# An antibody Fv against a HIT family protein

The target was a HIT family protein from Aestuariimicrobium.

Target sequence: MSMEGCIFCRIVKGDVPAREVFRDDTAVAFLDLSPKSPGHTLVVPTTHTENLTSEPAGLALMADAVTTVARTITDRLGASGVTAQINSGAAAGQEVFHLHVHLIPRYQPGQSPRGGPDEMLTQLLGS

Starting Fv (heavy chain H: and light chain L:, each numbered sequentially; target residues take no prefix): VH: QVQLVQSGAEVKKPGASVKVSCKASGYTFLESEMHWVRQAPGQGLEWMGRISVLYGITKYAPRLQDRVTMTRDTSTSTVYMELSSLRSEDTAVYYCASHQGYDLYWGQGTTVTVSS VL: DVVMTQSPLSLPVTLGQPASISCKSSQSMLDDDGFTNLNWFQQRPGQSPRRLIYQNDKRSPGVPDRFSGSGSGTDFTLKISRVEAEDVGVYYCLQSSDKPDLFGQGTRLEIK

Here is the predicted structure of the unmutated complex.
Amino acid sequence: MSMEGCIFCRIVKGDVPAREVFRDDTAVAFLDLSPKSPGHTLVVPTTHTENLTSEPAGLALMADAVTTVARTITDRLGASGVTAQINSGAAAGQEVFHLHVHLIPRYQPGQSPRGGPDEMLTQLLGS
Amino acid sequence: QVQLVQSGAEVKKPGASVKVSCKASGYTFLESEMHWVRQAPGQGLEWMGRISVLYGITKYAPRLQDRVTMTRDTSTSTVYMELSSLRSEDTAVYYCASHQGYDLYWGQGTTVTVSS
Amino acid sequence: DVVMTQSPLSLPVTLGQPASISCKSSQSMLDDDGFTNLNWFQQRPGQSPRRLIYQNDKRSPGVPDRFSGSGSGTDFTLKISRVEAEDVGVYYCLQSSDKPDLFGQGTRLEIK
Repeated sequence: MSMEGCIFCRIVKGDVPAREVFRDDTAVAFLDLSPKSPGHTLVVPTTHTENLTSEPAGLALMADAVTTVARTITDRLGASGVTAQINSGAAAGQEVFHLHVHLIPRYQPGQSPRGGPDEMLTQLLGS
Repeated sequence: QVQLVQSGAEVKKPGASVKVSCKASGYTFLESEMHWVRQAPGQGLEWMGRISVLYGITKYAPRLQDRVTMTRDTSTSTVYMELSSLRSEDTAVYYCASHQGYDLYWGQGTTVTVSS
Repeated sequence: DVVMTQSPLSLPVTLGQPASISCKSSQSMLDDDGFTNLNWFQQRPGQSPRRLIYQNDKRSPGVPDRFSGSGSGTDFTLKISRVEAEDVGVYYCLQSSDKPDLFGQGTRLEIK
């Protein structure tokens, strides 16, 4: 179910613009607007669920998408690793109550890709 | 050319409210996170809070949380900071600052003077 | 509550000499995602602030390489390898973790 007041539901519907990296029937992935590192990506399920403990179990629904996007980050941006983080509940720092996985690229010194979010999107989408 | 243009100086009495505007141009307003920082005369910088423009999510400094409200108007690319129940110690220059990715841009500042 | 303490508060420096500014926090600046969200800002007289360093040791675009940041945990340092006349101003550290941001009280750099 989508929620009319949920900004991530609007991104899933295509009503609000995002720099989309991945989309299928289970998940949408898009660049974070306040990235911790180049290519910081959010993965959200297409079905609205608030957090890890909510029904339906959104993480299970999008597990393949999370793996695919993490691999894309590694392959296309040259990340040496990817931190996967979920903030479940306000006490854990969750601010948007639609489940999302942060995929935060990690780079060796001097290996960080150059450019802003448009350049990151271009690289992640490939040629 | 990124620009943040703030509203003009204000003189207020104790107990009143002030609303400072920050109009953005030269970048994608919806993708920004707008911060407000103030500086009392001869003093350092104090972070007041921020609003994520696209998400509409606010976070305020605990000392100001009961008195500050930040809003945005996407049709005019403008963010507002309203501070209520003004006191003389609220006399300061108020800056807006915009994060877009790793870039940070500042407004020119708005002087608010609170005196009886 | 977190407290950000800078030293010295006033720093007279001879042109061309190095300068070092310390920032201490009352709690670790390492976020749970492994990033150290410590920033350094410069405010020249009569101007808006400008960010020099983010994430402890990364220079913002356009910042000269004579500025460098270092440190870990609770203790952080901004270094200027050779002070130039344009470096006069007040320098602030800022923690920008998942919690509300906090500035240090500032260090005023002056040319002797």

All structures and effects described here were computed by comparing predicted complexes, and none was measured.

## H:Y55F

The predicted effect of H:Y55F on binding was strongly negative. In the starting design, this CDR-H2 tyrosine lay against a hydrophobic patch formed by target I7, F8 and L33. Phenylalanine keeps the ring and lacks only the hydroxyl, yet the mutant could not be placed reliably on the target. The tyrosine's nonpolar contacts did not explain so large a loss.

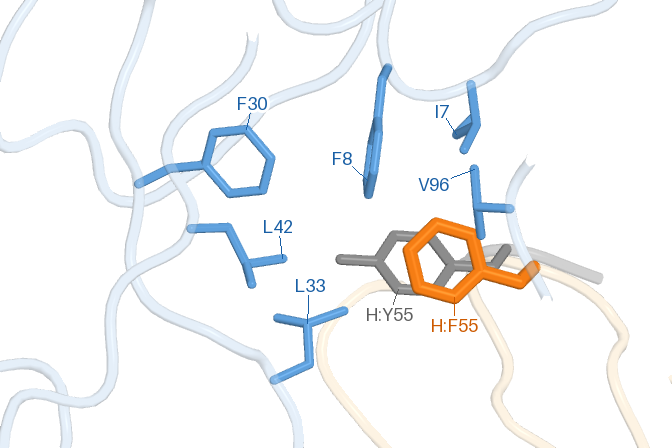
H:Y55F near target I7, F8 and L33, with the old side chain in gray, the new one in orange and target residues in blue. Throughout, dashed lines are the polar contacts of just the one model drawn; the text counts only contacts that most of the models share.

## L:F35S

With L:F35S, the complex was predicted to form far less readily. The CDR-L1 phenylalanine had rested on target K36, I104 and R106. Lysine and arginine have long hydrocarbon stems, which can join an isoleucine in supporting an aromatic ring. Serine is probably too small and polar to cover such a surface, and no dependable binding arrangement emerged.

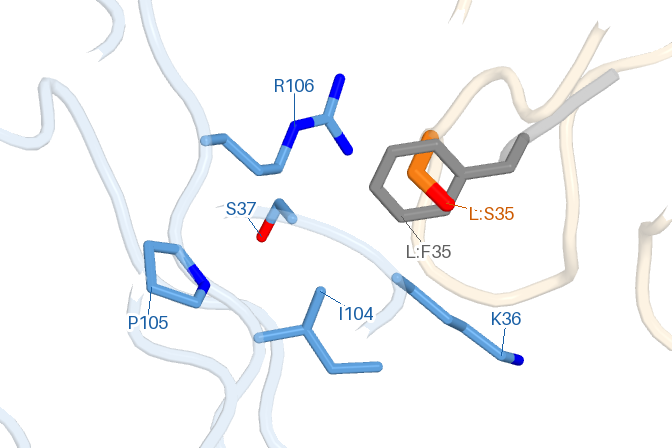
L:F35S beside target K36, I104 and R106.

## H:E31R

The H:E31R variant showed much poorer predicted binding. The CDR-H1 glutamate had formed a salt bridge with target R19 and leaned on L33. The mutant's position on the target was uncertain, but charge reversal offered a likely explanation: an arginine here would repel the residue that glutamate had attracted.

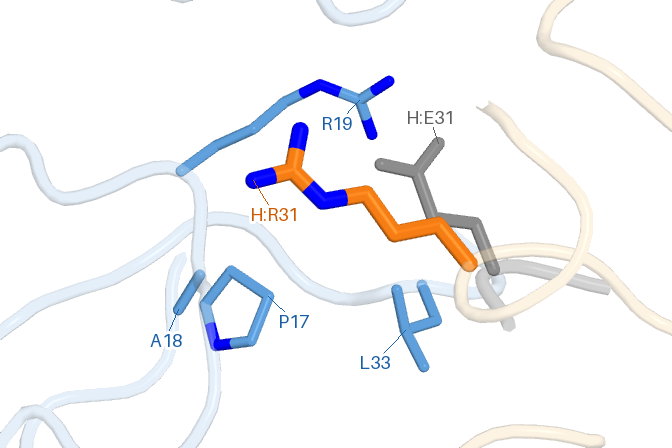
H:E31R near target R19 and L33.

## H:Y102F

Under H:Y102F, predicted binding to the target was better. The CDR-H3 tyrosine had packed against target P35, S37 and P38 and made a hydrogen bond to the S37 backbone. Phenylalanine gave up that bond but kept the packing and extended it to K36. Elsewhere, L:D31 lost its salt bridge with K36.

Close nonpolar contact with this proline-rich loop thus appeared to be worth more than the polar interactions surrendered. This design became the parent.

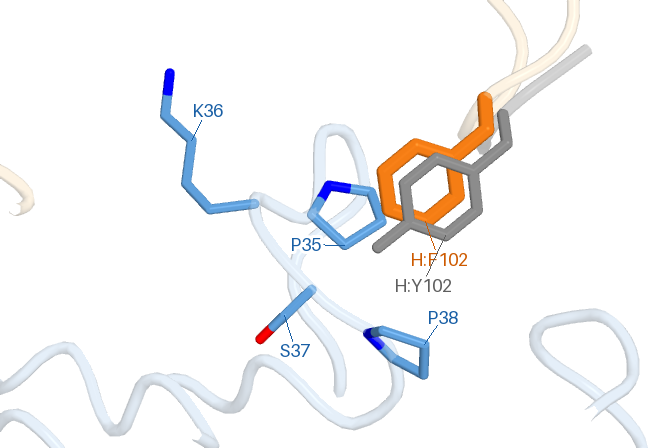
H:Y102F at the target loop of P35, K36, S37 and P38.

## H:L54R

The computed effect of H:L54R on binding was markedly negative. In the parent, this CDR-H2 leucine sat against target V16 and L33. Arginine retained L33, contacted P17 and hydrogen-bonded to its backbone, but it left V16 and brought a positive charge close to R19. Repulsion and lost hydrophobic contact probably outweighed the new bond, and the parent kept its leucine.

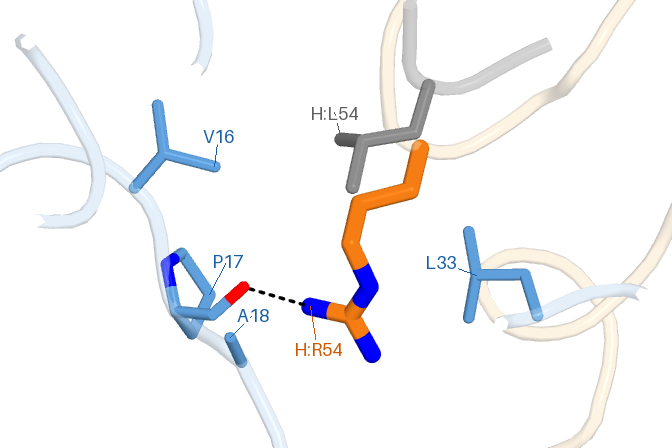
H:L54R among target V16, P17 and L33.

## H:E33P

After H:E33P, the complex was expected to form much less readily, and the prediction settled on no clear arrangement. The glutamate, in CDR-H1, had only grazed target S34, so there was little direct contact to lose. Proline restricts the backbone and removes its amide hydrogen, and it may have distorted the support for nearby binding residues.

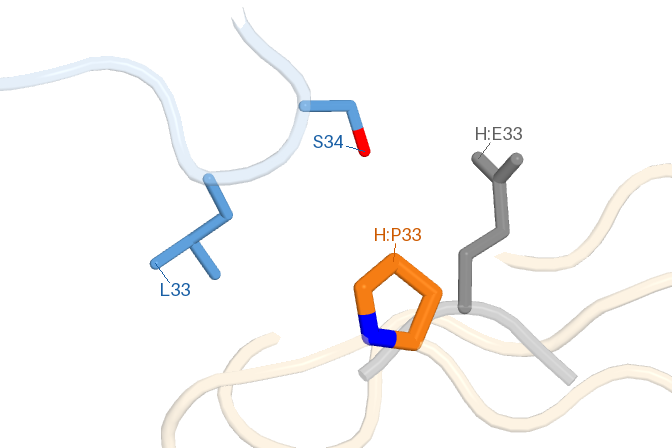
H:E33P near target L33 and S34.

## H:R50M

The H:R50M variant showed essentially unchanged predicted binding. The CDR-H2 arginine had formed a salt bridge with target E95, whereas methionine made no lasting contact. However, H:K59 took over the pairing with E95. In the light chain, L:D31 regained its salt bridge with K36, and L:D33 lost its packing on K36 while gaining a hydrogen bond to Q85.

The substitute partner for E95 may explain why the arginine was dispensable. The mutation brought no clear advantage and was not carried forward.

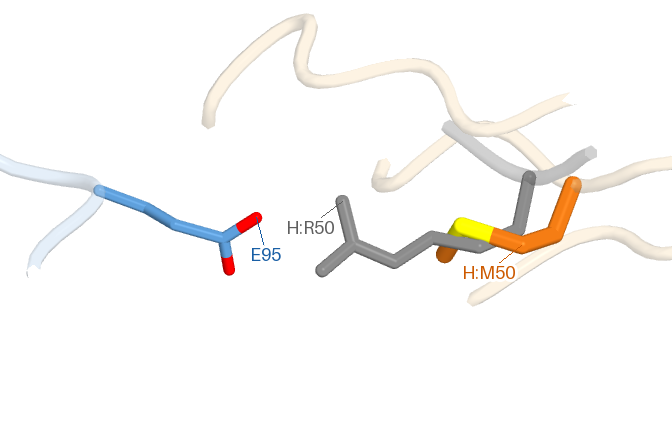
H:R50M opposite target E95.

## L:F35R

Under L:F35R, modelled binding was far worse. Of the phenylalanine's partners, target K36, I104 and R106, arginine kept only R106, and that contact put like charges side by side. L:D33 also stopped packing against K36. Together with the serine result, this suggested that length alone could not replace a broad, uncharged ring on this basic surface.

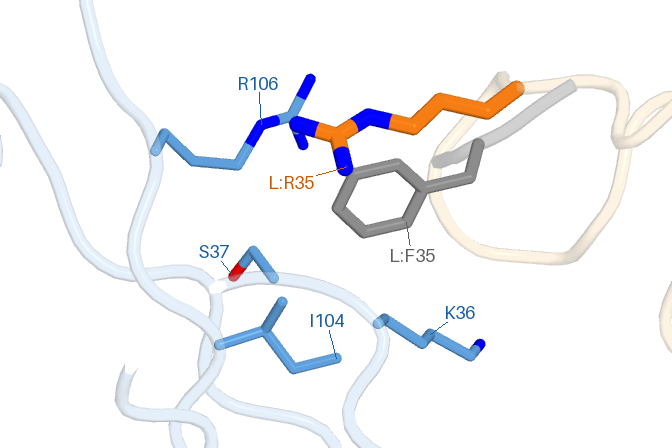
L:F35R beside target K36, I104 and R106.

## H:Y55F in the H:Y102F background

The predicted effect of H:Y55F on binding was negative in this parent too, though less severely than in the starting design. Phenylalanine preserved the tyrosine's contacts with target I7 and F8 and also reached V96. L:D31 recovered its salt bridge with K36, but the neighboring H:L54 lost contact with V16.

No hydrogen bond from the tyrosine to the target accounted for the preference. Its hydroxyl may instead have helped to position CDR-H2, and the tyrosine was retained.

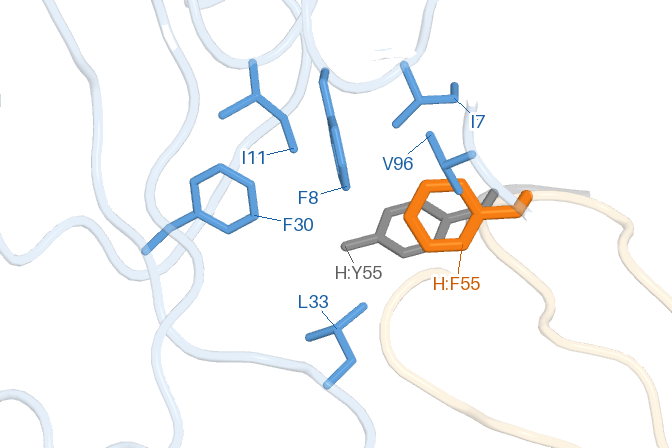
H:Y55F near target I7, F8 and V96.

## H:L54Y

With H:L54Y, the complex was predicted to form less readily. Like arginine at this position, tyrosine stayed on target L33 and hydrogen-bonded to the P17 backbone while giving up V16. Across the interface, a backbone hydrogen bond involving L:D33 shifted from R106 to Q85.

Since tyrosine is uncharged, repulsion could not be the whole problem at H:54. Both replacements pointed to the value of a compact aliphatic side chain that fits against V16.

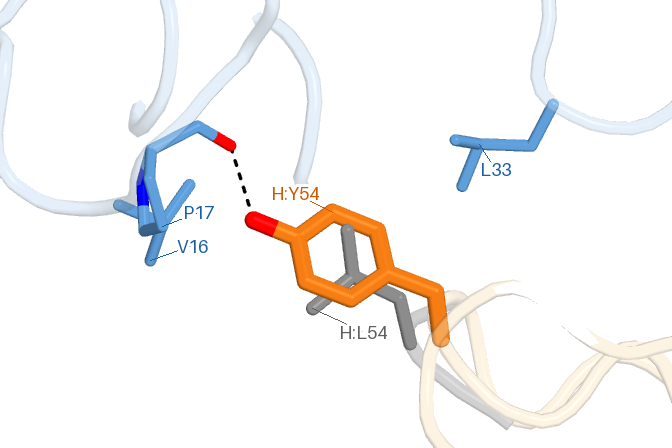
H:L54Y among target V16, P17 and L33.

## H:Y55T

The H:Y55T variant showed poorer computed binding. Where tyrosine had packed against target I7 and F8, the short threonine only brushed I7 and V96. As with phenylalanine in this parent, H:L54 came away from V16 and L:D31 regained its salt bridge with K36. Neither a ring alone nor a hydroxyl on a small side chain reproduced tyrosine, which suggested that its full shape mattered.

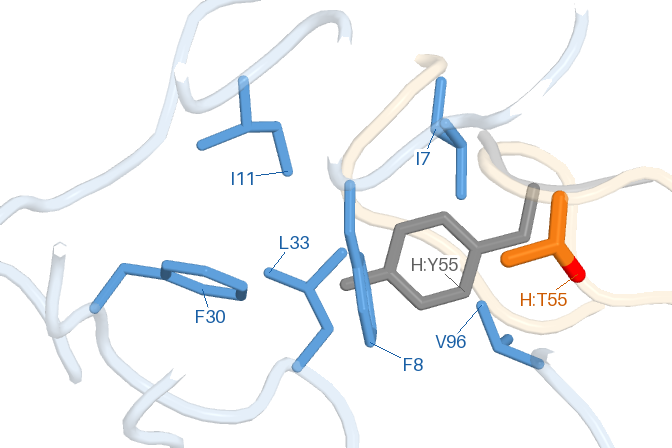
H:Y55T near target I7, F8 and V96.

## H:F102V

Under H:F102V, predicted binding was much worse. Valine lost the ring's packing along target P35, K36, S37 and P38 and made only glancing contact with G115 and G116. The hydrogen bond from L:Q55 in CDR-L2 to the K36 backbone also disappeared, although the L:D31 salt bridge with K36 returned. Hydrophobicity was evidently not enough here; the loop seemed to require the reach and flat face shared by phenylalanine and tyrosine.

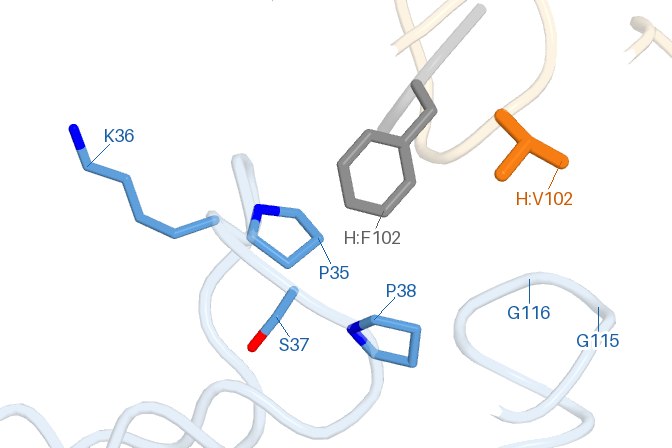
H:F102V with target P35 through P38, G115 and G116.

## H:Q100Y

The predicted effect of H:Q100Y on binding was positive. The CDR-H3 glutamine had made no persistent contact with the target, whereas tyrosine packed against P117, a helical residue near the target's C-terminus. Aromatic rings associate favorably with proline rings, and this one probably helped by enlarging the interface without costing an existing contact. The design, now carrying H:Q100Y/H:Y102F, became the parent.

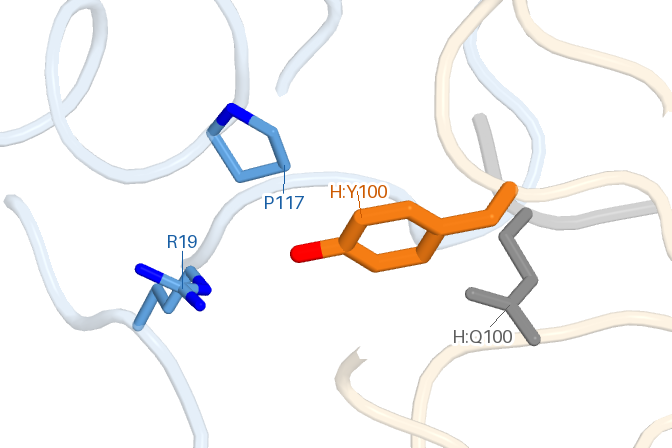
H:Q100Y near target R19 and P117.

## L:D32N

With L:D32N, the complex was expected to form about as readily as before. Both aspartate and asparagine made only marginal contact with target Q85 from this CDR-L1 position. The two are similar in shape, and the negative charge had no salt-bridge partner on the target, which may be why removing it mattered little. The parent was left as it was.

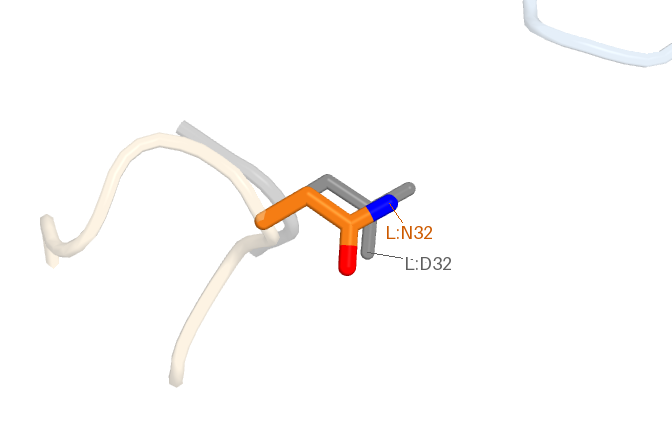
L:D32N, with no target residue close enough to be drawn.

## H:T58I

The H:T58I variant showed much the same modelled binding as its parent. The CDR-H2 threonine had scarcely reached target E95, and isoleucine made no consistent contact at all. Added hydrophobicity presumably had nothing to act on at this peripheral position, and the mutation was not adopted.

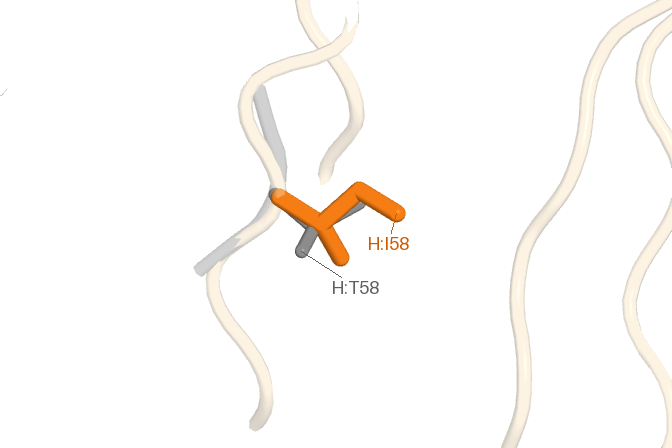
H:T58I, with no target residue near enough to be shown.

## The resulting design

The best design overall was H:Q100Y/H:Y102F. Its interface was modelled with confidence, and it was predicted to bind far better than the starting Fv.

Final sequence: VH: QVQLVQSGAEVKKPGASVKVSCKASGYTFLESEMHWVRQAPGQGLEWMGRISVLYGITKYAPRLQDRVTMTRDTSTSTVYMELSSLRSEDTAVYYCASHYGFDLYWGQGTTVTVSS VL: DVVMTQSPLSLPVTLGQPASISCKSSQSMLDDDGFTNLNWFQQRPGQSPRRLIYQNDKRSPGVPDRFSGSGSGTDFTLKISRVEAEDVGVYYCLQSSDKPDLFGQGTRLEIK

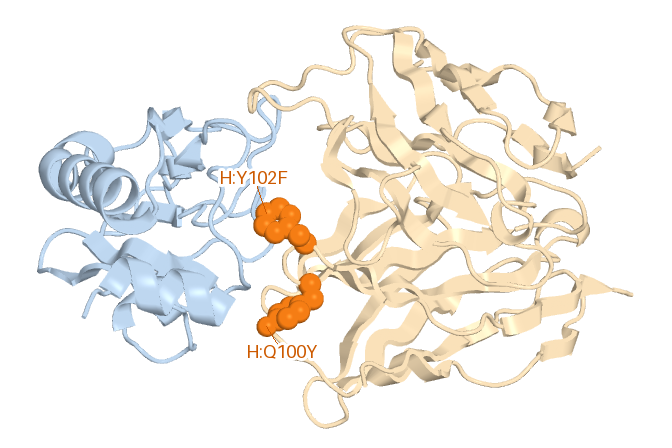
The whole final complex, with the target in pale blue, the binder in pale orange and the side chains at H:Y100 and H:F102 as orange spheres.

## What the target wants from a binder

The predictions favored aromatic rings on the target's prolines and hydrophobic patches. Phenylalanine was preferred at H:102, along the P35 to P38 loop, and tyrosine at H:100, against P117. Phenylalanine at L:35 covered K36, I104 and R106, and tyrosine at H:55 covered I7, F8 and L33. Beside it, V16 and L33 were best served by the aliphatic leucine at H:54.

Complementary charges surrounded this packing. H:E31 paired with target R19, and L:D33 paired with K36 while making a backbone hydrogen bond with R106. L:Q55 hydrogen-bonded to the K36 backbone. Target E95, which also touched H:I57, accepted a positive partner from either H:R50 or H:K59. The L:D31 salt bridge appeared dispensable, and the peripheral positions L:32 and H:58 were indifferent to the mutations tried.

The predictions disfavored positive charge near target R19 or R106, small side chains in place of the contacting rings, and proline at H:33. They also argued against trading the packing at H:54 for a hydrogen bond. Even a conservative exchange depended on its site: removing a tyrosine hydroxyl improved predicted binding at H:102 and weakened it at H:55.